# Side-chain changes in a minibinder against a bacterial amidase

The target was a bacterial N-acetylmuramoyl-L-alanine amidase.

Target sequence: MMNHSKAVLWTVFGLLGWAFVAPTPSYAGQADVVGVEARKSSDATYRFSVTVSHADTGWDHYADAWQVIGPDGAVLGERILAHPHVNEQPFTRSLSGVGIPNGITSVTVRARDLVHGFGGQEIAIDLPEKIGDVATAP

Starting minibinder: PNEGLSPEEKAENRKIRNAIGNKLDDAILEVIKLDKEGKISTKDAGKMIMMLLIIYGIVEYIFQ

All structures and effects on binding described here came from computation, not experiment.

## 1. Q to N at position 64

Changing Q to N at position 64, the binder's C-terminus, was predicted to improve binding. Q64 had only grazed the target's loop residue N87, whereas N64 hydrogen-bonded to its backbone. The pose shifted, and binder E60 lost a hydrogen bond to the backbone of target E88. Asparagine carries the same amide on a shorter stalk, which probably placed it better against this loop. The mutant became the working design.

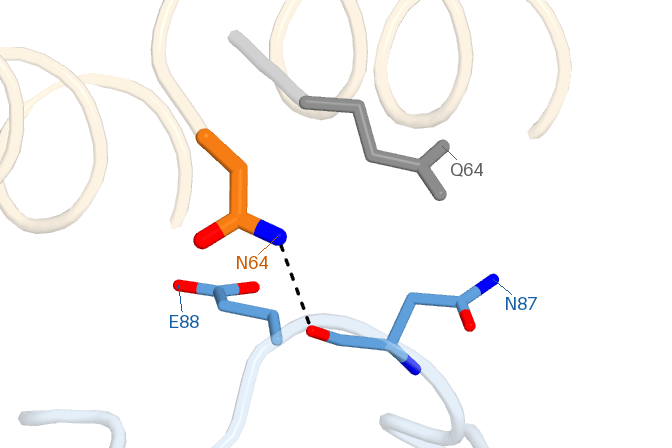
Q to N at position 64, with the old side chain in gray, the new one in orange and target N87 and E88 in blue. The close-ups each come from a single predicted structure, whose polar contacts are dashed; only those that persist from model to model count as bonds in the text.

## 2. E to V at position 60

In the binder's second helix, E to V at position 60 was predicted to be beneficial. The glutamate had made only glancing contact with target N87 and E88, while valine nestled against both. Elsewhere, binder D25 lost contact with target A82. The gain may have come from a closer fit and from removing a negative charge near target E88. This change was carried forward.

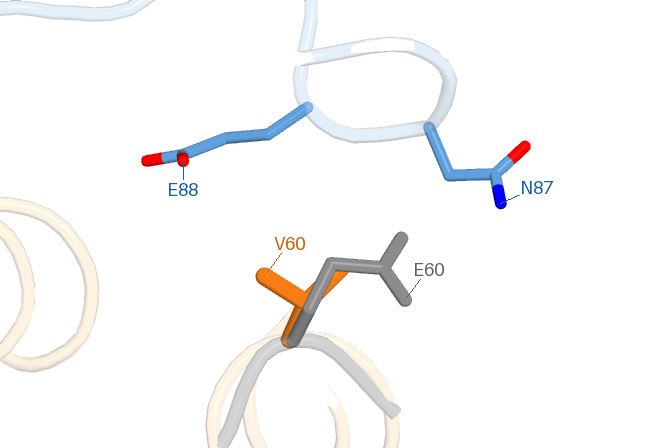
E to V at position 60, beside target N87 and E88.

## 3. V to W at position 60

V to W at position 60 was predicted to impair binding. Tryptophan lay against target E88 but gave up N87, and binder N64 lost its hydrogen bond to that residue. Binder R17 also lost its bond to the backbone of target P90, although new contacts appeared, including a hydrogen bond from binder Y56 to target R93. The indole was probably too bulky to sit by the loop without disturbing its neighbours. V60 stayed.

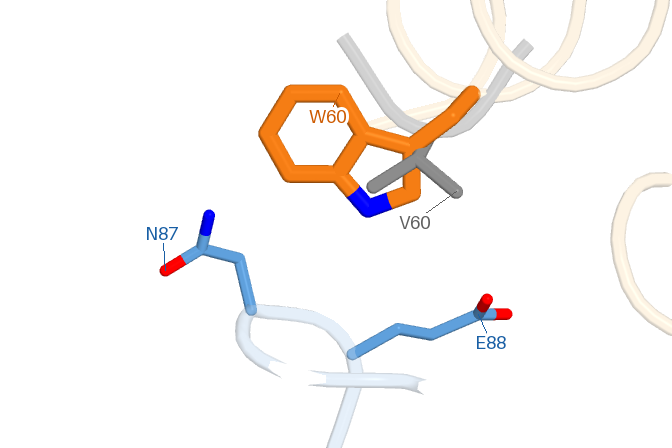
V to W at position 60, with target N87 and E88.

## 4. N to R at position 64

The mutant with N to R at position 64 was predicted to be deleterious. Arginine found no lasting partner to replace the hydrogen bond to target N87. The pose moved, and binder R17 and N22 lost their hydrogen bonds to target P90 and R79, respectively. With both glutamine and arginine faring worse than asparagine, a short amide seemed the best match here, and N64 was kept.

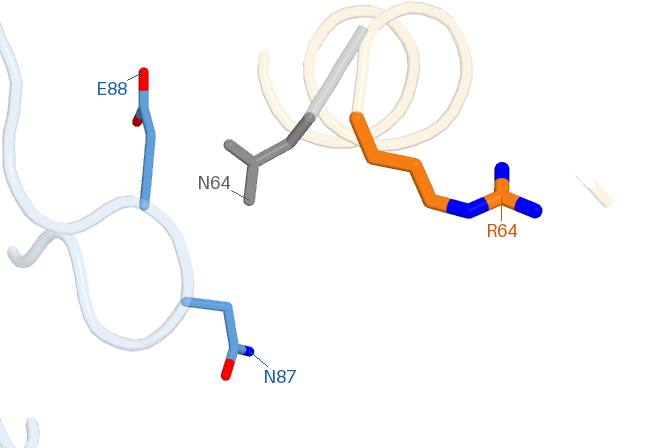
N to R at position 64, shown with target N87 and E88.

## 5. R to Y at position 17

R to Y at position 17, in the first helix, was predicted to impair binding severely. Arginine had rested against target E88, formed a salt bridge with it and hydrogen-bonded to the backbone of target P90. Tyrosine offered only a hydrogen bond to E88. The pose shifted, separating binder N18 from target T92 and breaking the bond between binder N22 and target R79. A rigid, uncharged ring apparently could not stand in for a flexible cation, and R17 remained.

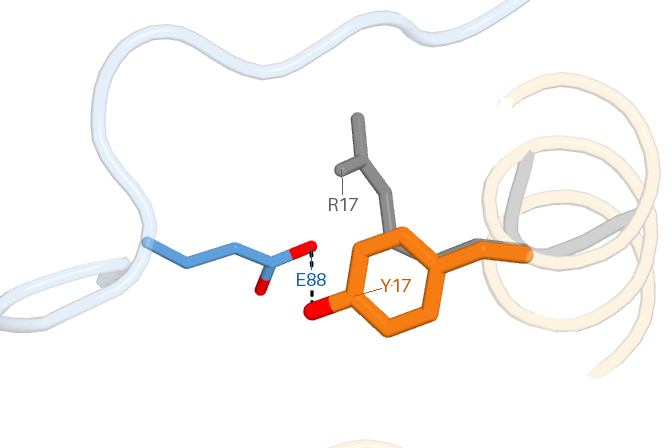
R to Y at position 17 near target E88, with the old binder superimposed on the new pose.

## 6. L to D at position 53

Changing L to D at position 53, in the second helix, was predicted to be strongly deleterious. Leucine had sat against target W59 and H83, but aspartate merely brushed H83. Aromatic rings make good partners for hydrocarbon side chains, and a short carboxylate probably lacked both the reach and the nonpolar surface to use them. The working design kept L53.

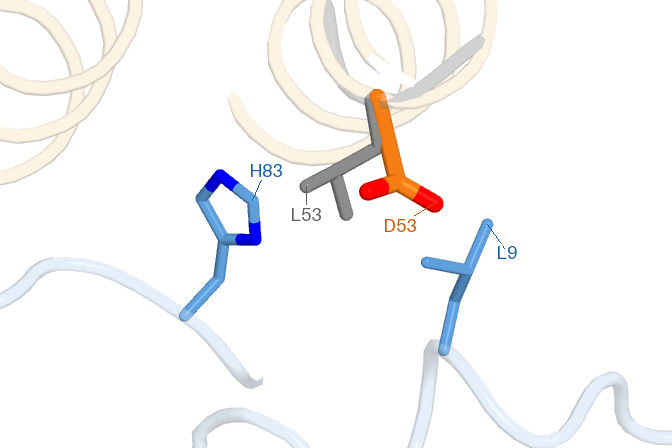
L to D at position 53 with target L9 and H83, the old binder overlaid on the new pose.

## 7. Y to W at position 56

One helical turn along, Y to W at position 56 was predicted to impair binding greatly. Tyrosine had fitted against target H83, H85 and E88 and hydrogen-bonded to E88. Tryptophan still touched H83 and E88, but lost H85 and the hydrogen bond. Other losses included the salt bridge between binder R17 and target E88. The site appeared to favor tyrosine's smaller ring and its hydroxyl, and the change was dropped.

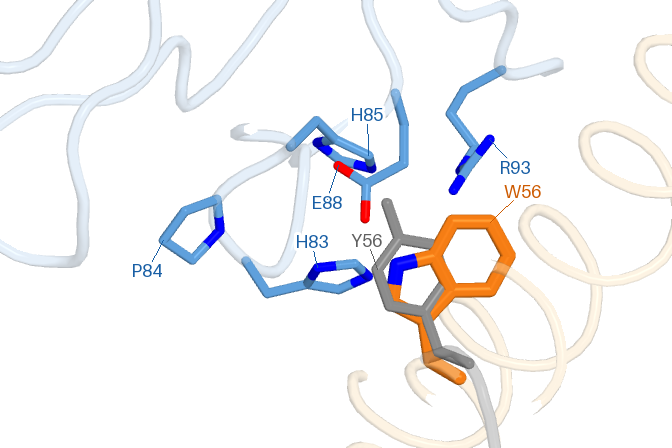
Y to W at position 56, among target H83, P84, H85, E88 and R93.

## 8. D to H at position 25

D to H at position 25, in the first helix, was predicted to be highly deleterious. Aspartate had hydrogen-bonded to target H83 and H85 and lain against target R93 in a salt bridge. The mutant could not be placed reliably on the target, so its contacts were unknown. A larger, mostly neutral histidine presumably could not sustain a network built around a carboxylate. D25 was retained.

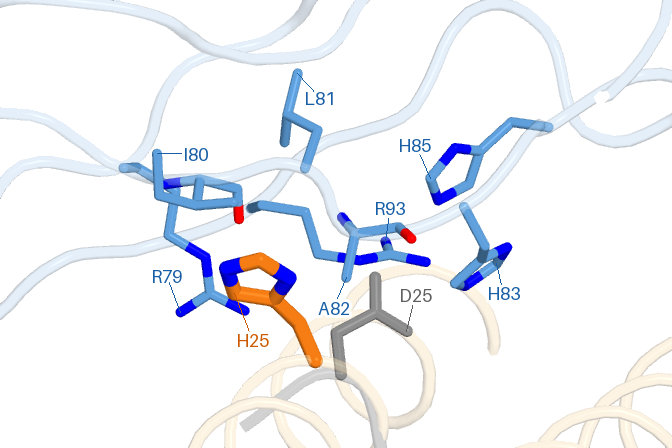
D to H at position 25, with the mutant superimposed on the earlier design's pose near target residues including H83, H85 and R93.

## 9. L to V at position 53

L to V at position 53 was predicted to impair binding sharply. Unlike leucine, which reached target W59 and H83, valine made no persistent contact. Along the same helix, binder Y56 lost target H85, and binder V60 lost target N87 and E88. Being hydrophobic seemed insufficient, since valine, like aspartate, was probably too short. Its β-branching is also less suited to a helix. L53 stayed in place.

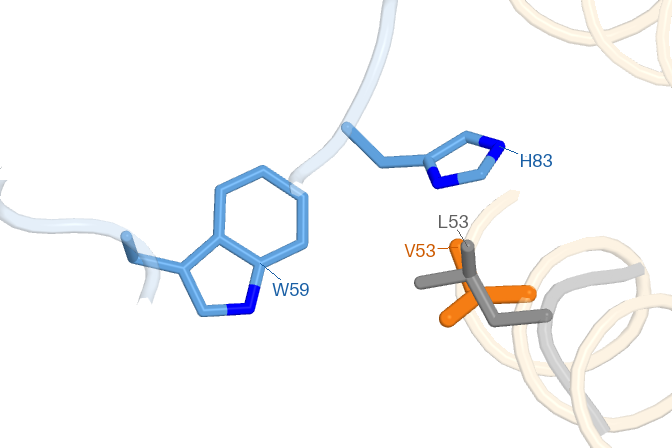
L to V at position 53, with target W59 and H83.

## 10. R to K at position 17

Changing R to K at position 17 was predicted to be deleterious, though less so than tyrosine. Lysine preserved the close contact and salt bridge with target E88 but not the hydrogen bond to the backbone of target P90. Some contacts formed elsewhere, while binder V60 parted from target N87 and E88. The comparison suggested that charge did part of the work and arginine's branched guanidinium added the backbone bond. R17 was kept.

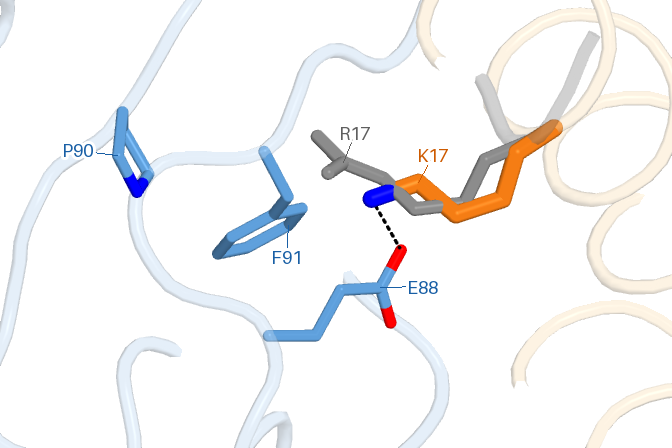
R to K at position 17, beside target E88, P90 and F91.

## 11. R to I at position 14

In the first helix, R to I at position 14 was predicted to improve binding. Neither side chain touched the target consistently, so the contacts did not explain the result. I14 joined V60 and N64 in the working design.

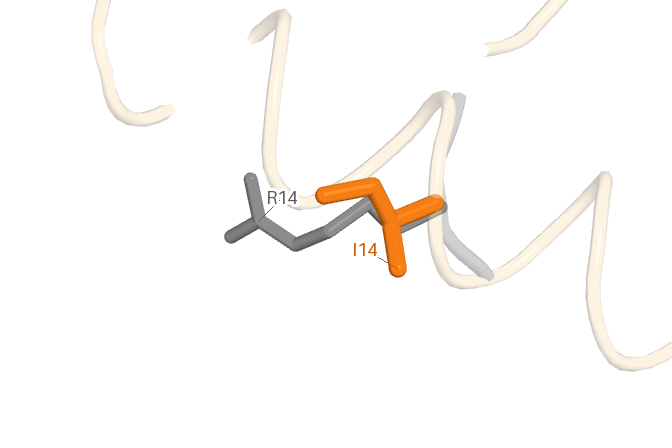
R to I at position 14, with no target residue near enough to be drawn.

## 12. L to I at position 29

L to I at position 29, farther along that helix, was predicted to be neutral. Both isomers leaned on target I80 and A82, although binder N22 lost its hydrogen bond to target R79 in the mutant. This small nonpolar patch seemed to accept either branching pattern. The working design retained L29.

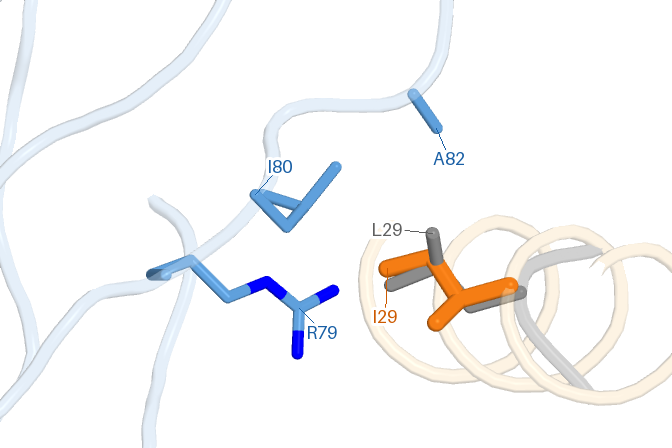
L to I at position 29, next to target R79, I80 and A82.

## 13. R to Y at position 17, alongside I14

Repeated in the working design that now carried I14, R to Y at position 17 was again predicted to be strongly deleterious. Tyrosine both rested on and hydrogen-bonded to target E88, but the salt bridge and the bond to target P90 were gone. Binder N18, N22 and D25 also lost hydrogen bonds to target T92, R79 and H85, respectively. Arginine may therefore have helped align the first helix, and it stayed.

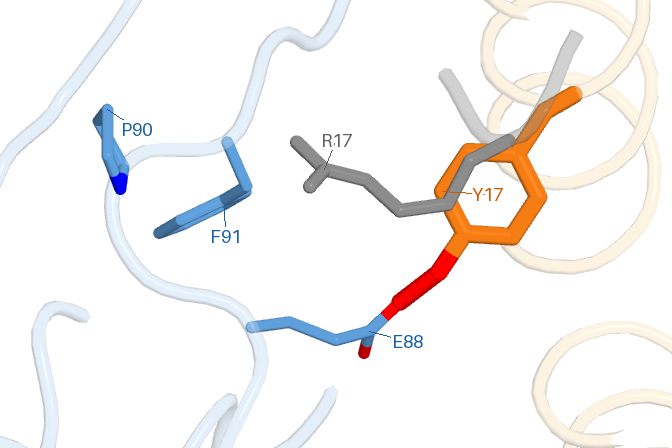
R to Y at position 17, with target E88, P90 and F91.

## 14. D to M at position 26

D to M at position 26, in the first helix, was predicted to impair binding substantially. Aspartate had formed a salt bridge with R79, on a target strand, which methionine scarcely touched. A new contact between binder N22 and target S94 did not compensate. Losing the charge pair was the likeliest cause, and D26 was kept.

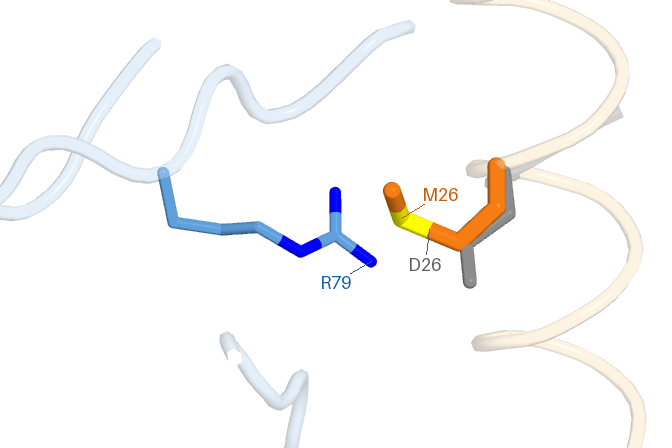
D to M at position 26, beside target R79.

## 15. L to F at position 53

The change from L to F at position 53 was predicted to be neutral. In the current working design, leucine contacted only target H83. Phenylalanine kept that contact and also reached target L9, V12 and F13, while binder Y56 lost target H85 and binder V60 lost target N87. The gains and losses may have cancelled, and the change was not carried forward.

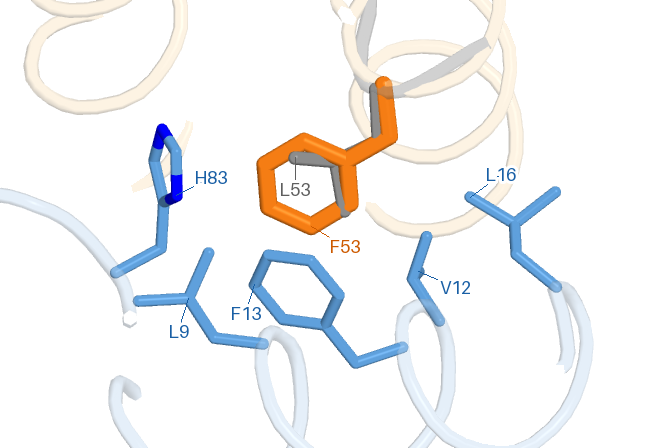
L to F at position 53 with target L9, V12, F13, L16 and H83, the old binder superimposed on the new pose.

## 16. D to Y at position 26

Changing D to Y at position 26 was predicted to be severely deleterious. Tyrosine lay against target R79 and hydrogen-bonded to the backbone of target S94, but the salt bridge disappeared, as did the bond from binder D25 to target H85. As with methionine, a larger neutral side chain seemed a poor substitute for a negative charge facing arginine. D26 remained.

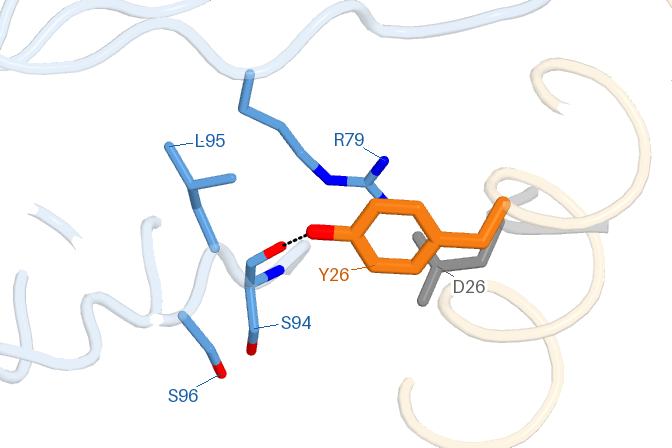
D to Y at position 26, near target R79, S94, L95 and S96.

## 17. L to M at position 53

L to M at position 53 was predicted to leave binding about the same. Methionine met target H83 as leucine had, while binder N22 gained contact with target S94 and binder Y56 lost target H85. Together, the mutants at this position suggested a need for a nonpolar side chain with at least leucine's reach, with shape mattering less. L53 was retained.

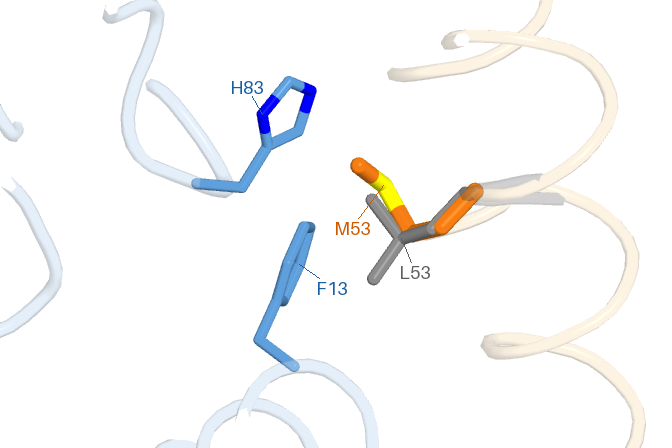
L to M at position 53 with target F13 and H83, the old binder overlaid on the new pose.

## What the predictions favored

The best design combined R to I at position 14, E to V at position 60 and Q to N at position 64. Together these changes were predicted to improve binding greatly over the start, and the interface was modelled with confidence.

Final minibinder: PNEGLSPEEKAENIKIRNAIGNKLDDAILEVIKLDKEGKISTKDAGKMIMMLLIIYGIVVYIFN

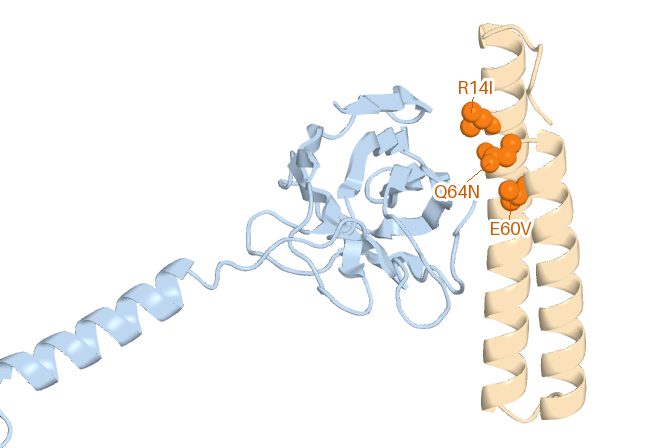
The whole final complex, with the target in pale blue, the binder in pale orange and the side chains that differ from the start as orange spheres.

On the binder's first helix, the predictions favored complementary charges: arginine at 17 for target E88 and the P90 backbone, aspartate at 25 for target H83, H85 and R93, and aspartate at 26 for target R79. Binder N18 and N22 added hydrogen bonds to the target's strands but were never varied. Position 29 accepted leucine or isoleucine, and isoleucine was preferred to arginine at 14 for no evident structural reason.

On the second helix and tail, they favored a close fit to the target loop from H83 to E88: leucine, methionine or phenylalanine at 53, tyrosine at 56, a compact valine at 60 and a short amide at 64. The changes to avoid were removing the charge at 17, 25 or 26, trading arginine for lysine at 17, shortening the side chain at 53, and adding bulk at 56, 60 or 64.